Mutating a minibinder against a fervidolysin-like prodomain protein

Our starting design was a minibinder of 73 residues, with three strands and a helix, and it sat with its first strand paired along the C-terminal stretch of its target. That target was a fervidolysin-like N-terminal prodomain domain-containing protein from Campylobacterales, possibly just one domain of it. All structures and outcomes here were computed, and no experiment backs them.

The target sequence: MKIITIFFLLLASFVHASDNYYYQNNKQIKLTPVNSILRGNTNIDYYVNDKKILIGVSDKLIVKFYESSNLQKYLLEFNATVEKVLDVNLYLLKVKDKKSTLDVTNKLSEKEDIEYAHPDFLKTIKQR

The starting binder: QLWRSAELSYLGKKGDLALLRITYVRAEDEDPDGPRTAYFYAPYDQDSPDDEPIYDSIDEAIEENIEEEEAQQ

Binder residues A6 and L8 made backbone hydrogen bonds with target I125 and K123, and W3 lay against target I125, K126 and Q127. Further along, L11 and Y39 covered a patch around target L86, while K14 and R21 formed salt bridges with target D87 and D120. Each mutant carried two binder mutations and was compared with its parent, the best design up to that point.

We begin with K13Y and Y44F. K13 had only grazed target Y116, and Y44 had no steady partner. This mutant came out far behind in the prediction. It had no reliable pose, a loss that such thin contacts did not explain.

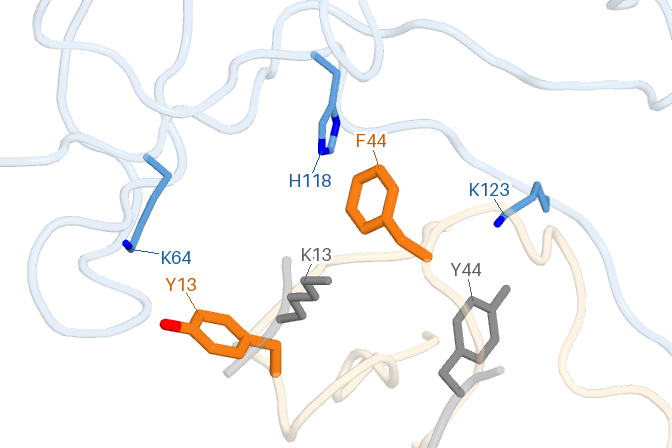
K13Y and Y44F, with old side chains in gray, new ones in orange, and target K64, H118 and K123 in blue. Here and below, any dashes link polar atoms that lie close in one sampled model; a bond that most other predictions lack is treated as absent in the text.

Next came W3F and E7V. W3 had rested on target I125 through Q127, while E7 had brushed target L122 through T124. The modelled interaction got weaker, and the binder could not be placed with confidence. Either the smaller ring or the valine could have been responsible.

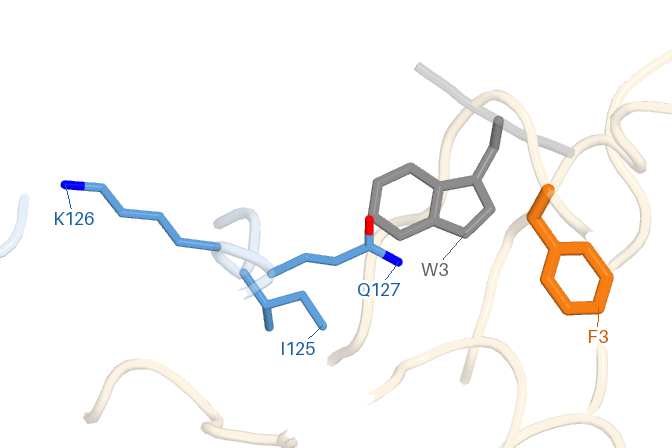
W3F beside target I125, K126 and Q127.

R21T and D50H changed two charged residues: R21 had paired with target D120, and D50 had hydrogen-bonded to target Y22 and N49. The prediction put this mutant far behind. No dependable pose emerged, plausibly because threonine cannot supply arginine's reach or charge, although D50H may have contributed.

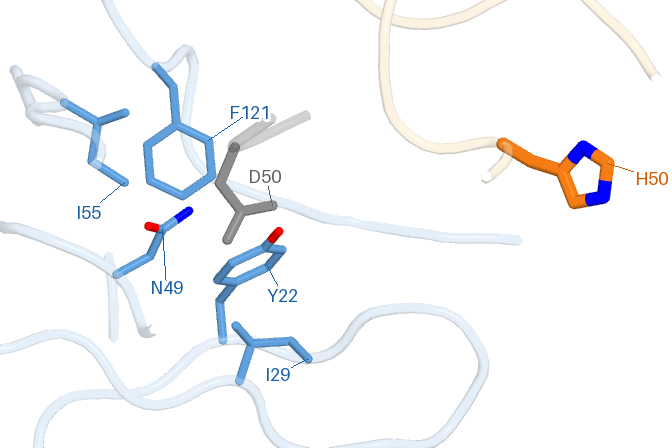
D50H with target Y22, I29 and N49.

Then W3F returned, again replacing the tryptophan on target I125 through Q127, now with R26A at a position without steady target contact. The modelled interaction got much stronger, and this mutant became the parent. F3 kept the same packing partners, and the backbones of both F3 and binder L2 gained hydrogen bonds to target Q127. Perhaps the smaller ring let the binder's N-terminus settle closer, but the earlier W3F mutant showed that the accompanying mutation mattered too.

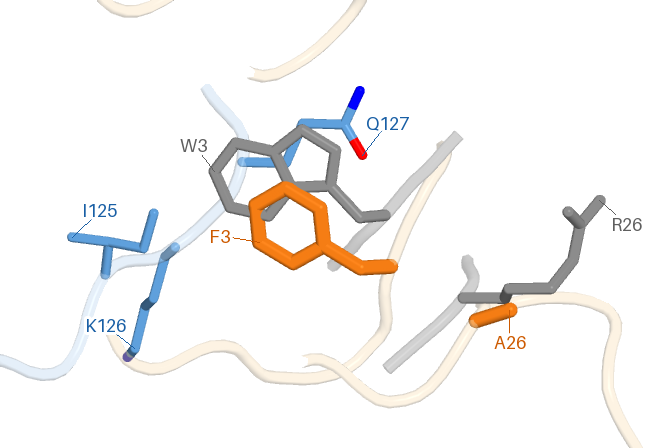
W3F and R26A, with target I125, K126 and Q127.

On that parent came G12S and E70A. G12 had lightly touched target Y116, and E70, in the helix, had no lasting contact. The pair fell far behind in the prediction and gave no trustworthy pose. One possibility is that position 12 had little room for a side chain.

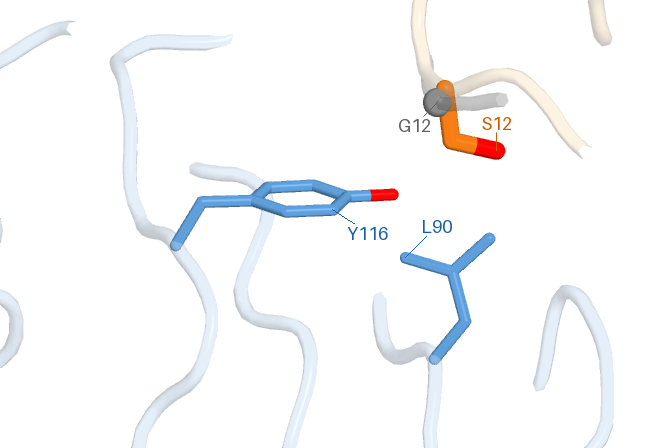
G12S near target L90 and Y116.

Now consider Y10Q with D47H. Y10 had skimmed target H118 and K123, and the backbone of D47 had bonded to target Q24. Here the modelled interaction weakened sharply. Q10 only grazed target H118, H47 held nothing steadily, and binder L2 stopped packing against target Q127. Several small losses may have added up.

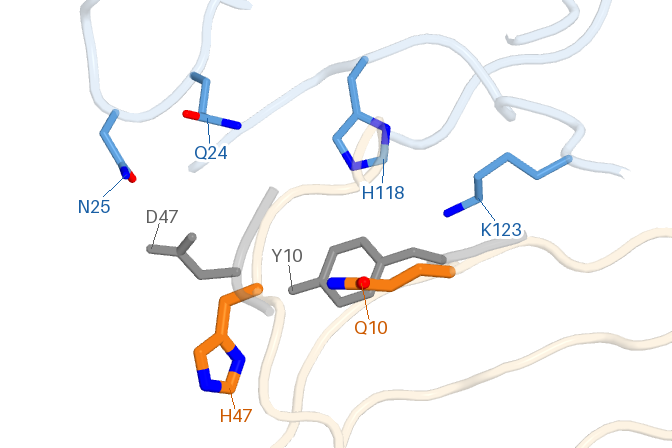
Y10Q and D47H with target Q24, N25, H118 and K123.

A6V and Y10P both lay in the first strand, where A6 had paired with target I125 and Y10 had brushed target H118 and K123. This mutant trailed far behind in the prediction, with no reliable pose. Proline lacks a backbone amide hydrogen and fits strands poorly, so it may have disturbed the pairing; valine could also have crowded target I125.

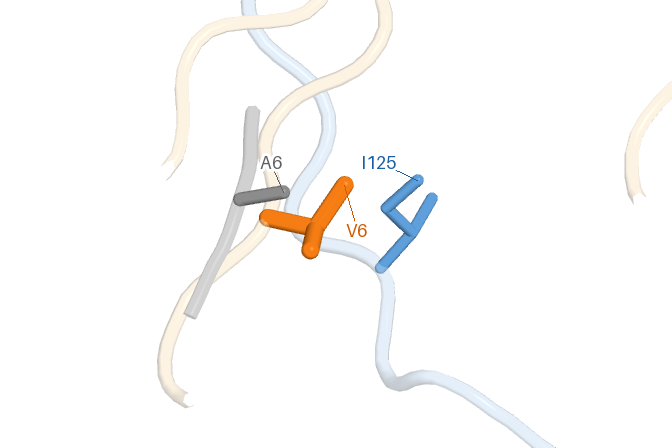
A6V next to target I125.

With L19F and E52R, the old residues had leaned on target L86 and I53, respectively. The modelled interaction became much weaker. No clear placement remained, so extra bulk at 19 and reversed charge at 52 were both possible causes.

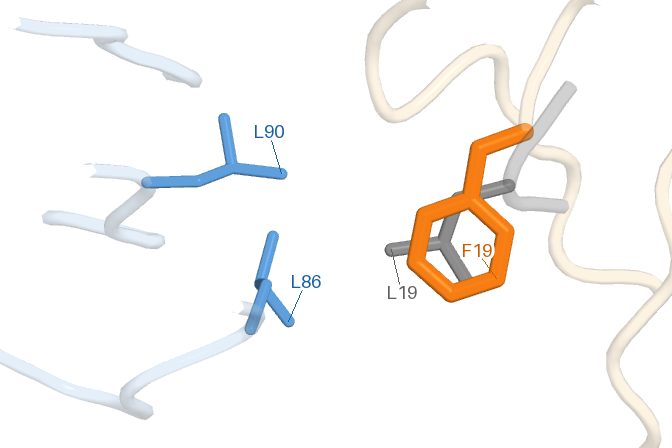
L19F with target L86 and L90.

L19I changed the same leucine on target L86, together with E63G, whose glutamate had just reached target Q127. The mutant landed far behind in the prediction. I19 merely grazed target L90, binder Y41 lost its hydrogen bond to target D87, and binder L2 let go of target Q127. Leucine's particular shape may have mattered, and glycine may have loosened the helix.

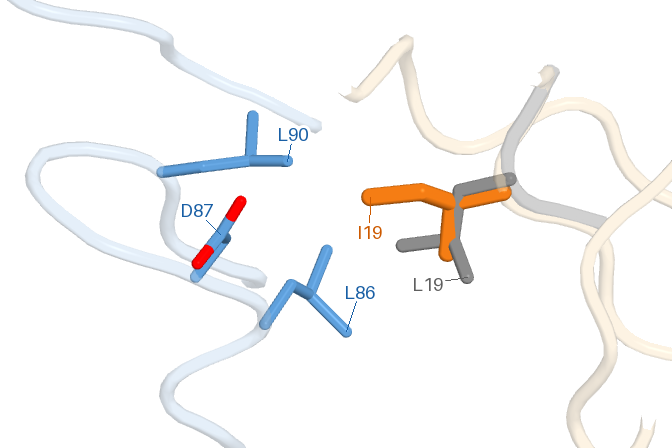
L19I with target L86, D87 and L90.

In the E7V and L11H mutant, the replaced glutamate had lain against target L122, and the leucine against target I62 and L86. Predicted binding was far weaker, without a dependable pose. A polar histidine probably suited that hydrophobic patch poorly, though E7V had already appeared in a mutant that came out behind.

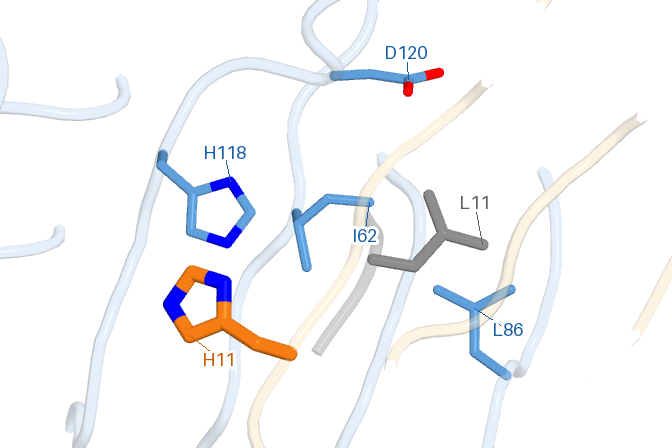
L11H among target I62, L86, H118 and D120.

E7R and L8Y altered neighbours. E7 had touched target L122, while L8 had paired with the backbone of target K123 and packed against target I125. The prediction placed them far behind the parent. The pose was uncertain, but tyrosine may have been too large for a spot where two backbones had to meet.

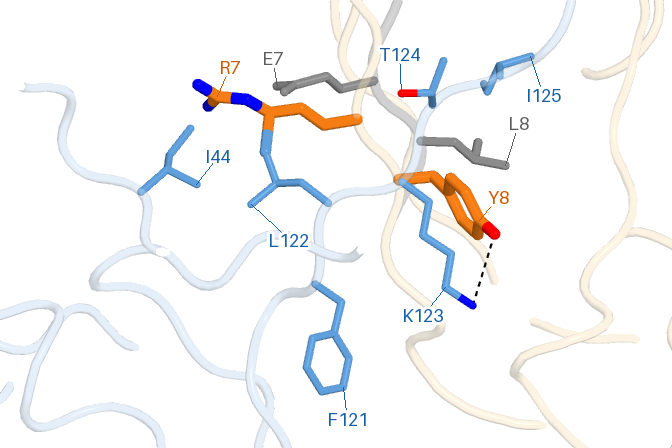
E7R and L8Y along target F121 through I125.

Then we have E28D and Q46P, both in loops, where neither old residue had steadily touched the target. This mutant came out far ahead in the prediction and became the parent, keeping W3F and R26A. D28 still had no partner, and P46 only brushed target Q24 and I53. Elsewhere, binder Q1 now packed against target Q127 and R128 and bonded to the latter's backbone, while L2 released target Q127 and F3 released target K126. Proline might have stiffened its loop in a useful shape, but the local contacts did not explain the gain, and neither mutation was tested alone.

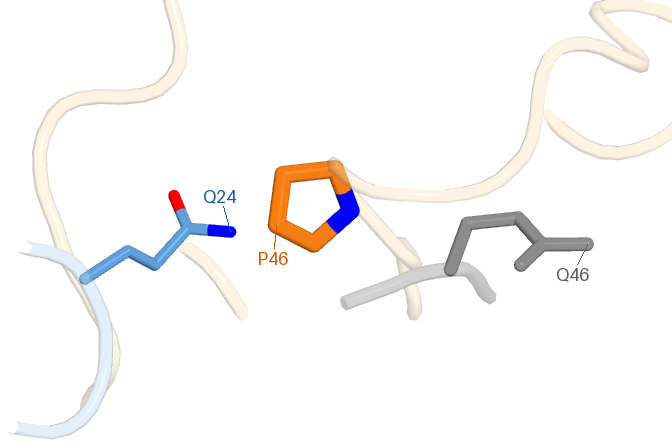
Q46P near target Q24.

Y10L and E69L followed. In this parent Y10 had lightly met target Q24, H118 and F121, and E69 had no steady contact. The modelled interaction got much weaker. Neither leucine engaged the target, and binder Q1 lost its hold on target Q127 and R128. Every replacement of Y10 had now come out behind, suggesting a supporting role for the ring, though each had a companion mutation.

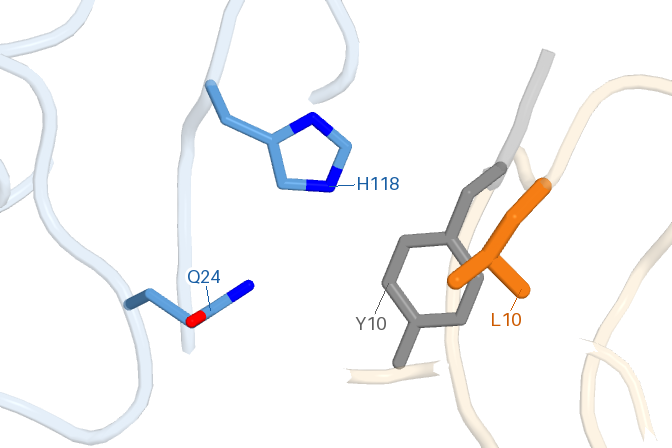
Y10L with target Q24 and H118.

G12S reappeared with R36H; the glycine had grazed target Y116, and the arginine had no regular partner. In the prediction the pair finished far behind. Yet S12 gained a hydrogen bond to target Y116, and H36 stayed unengaged, so the contacts left the drop unexplained. The two G12S mutants together hinted at a preference for glycine.

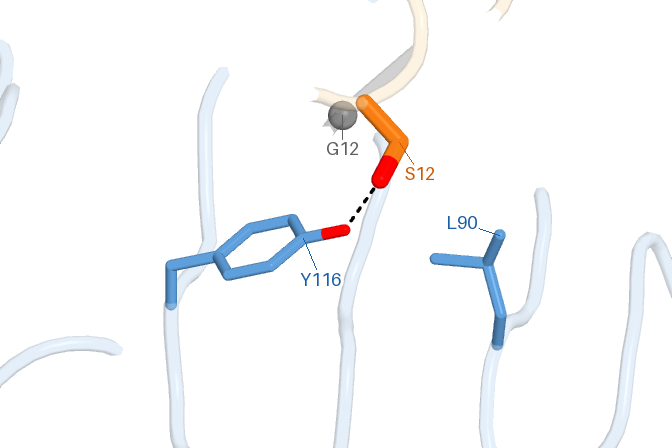
G12S beside target Y116 and L90.

F3Q and Y39F changed two aromatic residues. F3 had covered target I125 and Q127, and Y39 had rested on target K84 and L86. A large weakening of the modelled interaction followed. F39 kept its partners, whereas Q3 made no steady contact and binder Q1 came away too. That pointed to the ring at position 3 as a likely anchor for the N-terminus.

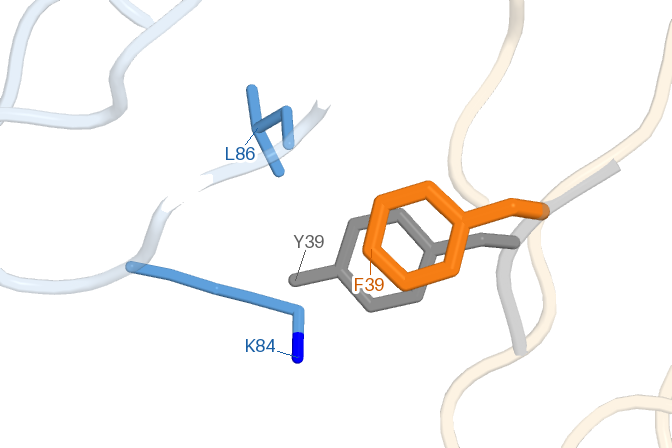
Y39F with target K84 and L86.

Take E7R with D51S. E7 had packed against target L122, and D51 had formed a salt bridge with target K123. This mutant came out behind in the prediction. R7 still lay on target L122, but S51 only skimmed target K123 and I125. Binder Y44 picked up a hydrogen bond to target K123 and D47 leaned on target K51, perhaps too little to replace the charge pair.

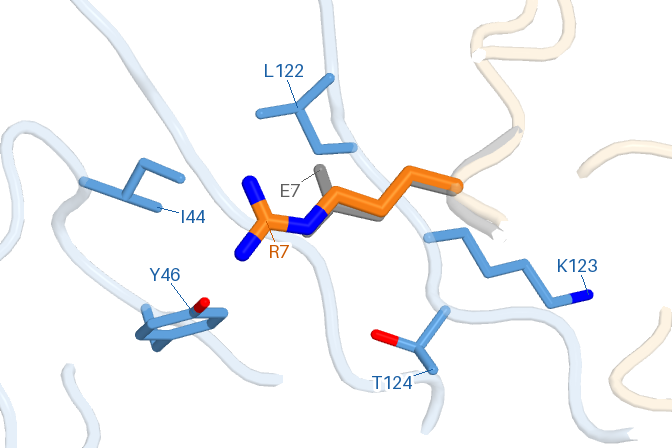
E7R with target Y46, L122, K123 and T124.

For R4H and Y44D, the old side chains had made only glancing contact, with target Q127 and K123 respectively. The modelled interaction was much weaker. The binder shifted, H4 brushed target I125 through Q127, D44 found no partner, and Q1 lost target Q127 and R128. The old residues may have helped position the binder indirectly.

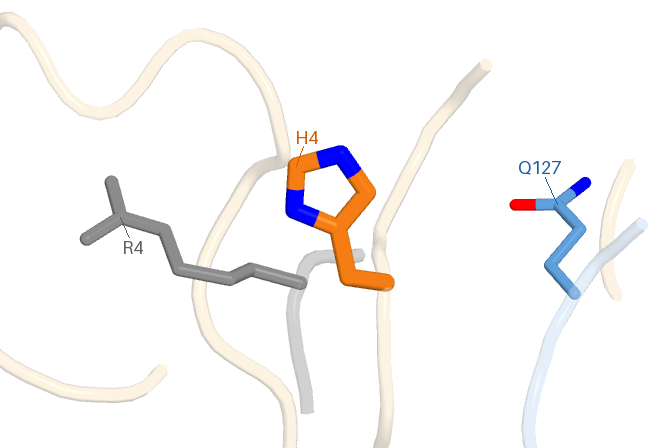
R4H near target Q127.

E7S and D47L replaced a glutamate lying on target L122 and an aspartate hydrogen-bonded to target Q24. The prediction came out about level, and the parent stayed. S7 kept only light contacts, L47 packed against target Q24 and I29, and binder Y44 bonded to target K123. The new contacts may have offset those given up.

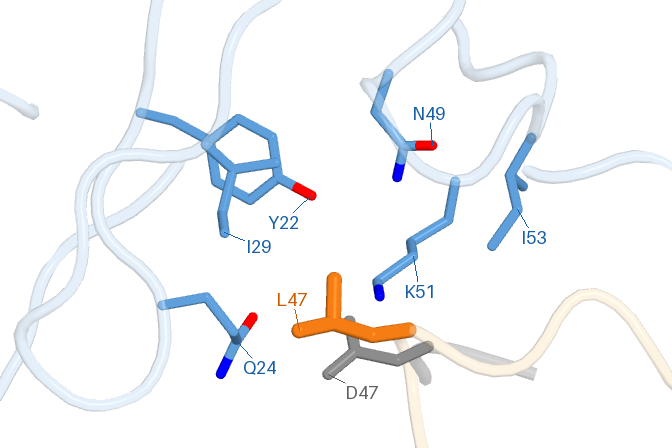
D47L among target Y22, Q24, I29 and I53.

The best design therefore carried W3F, R26A, E28D and Q46P. It came out far ahead of the start in the prediction, with a confidently modelled interface.

Its sequence: QLFRSAELSYLGKKGDLALLRITYVAADDEDPDGPRTAYFYAPYDPDSPDDEPIYDSIDEAIEENIEEEEAQQ

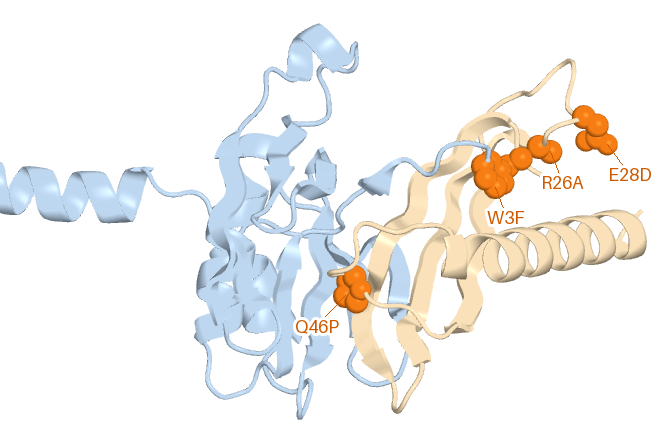
The final complex, with the target in pale blue, the binder in pale orange, and side chains that differ from the start as orange spheres.

So what did this target want? The predictions favored a binder strand paired with target K123 and I125, with small A6 and aliphatic L8 along it. They favored a ring at position 3, phenylalanine in the best design, over target I125 and Q127. Binder Q1, Y55 and I58 packed around the same target tail, and acidic E52 and D56 met target R128. Around target L86, they favored leucines at 11 and 19 and an aromatic residue at 39. Complementary charges completed the interface, with binder K14, R21 and D51 facing target D87, D120 and K123, supported by hydrogen bonds from S9 and Y41.

Since mutations came in pairs, the cautions are inferences. The predictions went against proline or added bulk in the pairing strand, polar residues at 3 or 11, replacing Y10, G12 or Y44, and removing salt bridges. The changes they favored left the strand pairing intact and fell near the N-terminus or at positions with no steady target contact.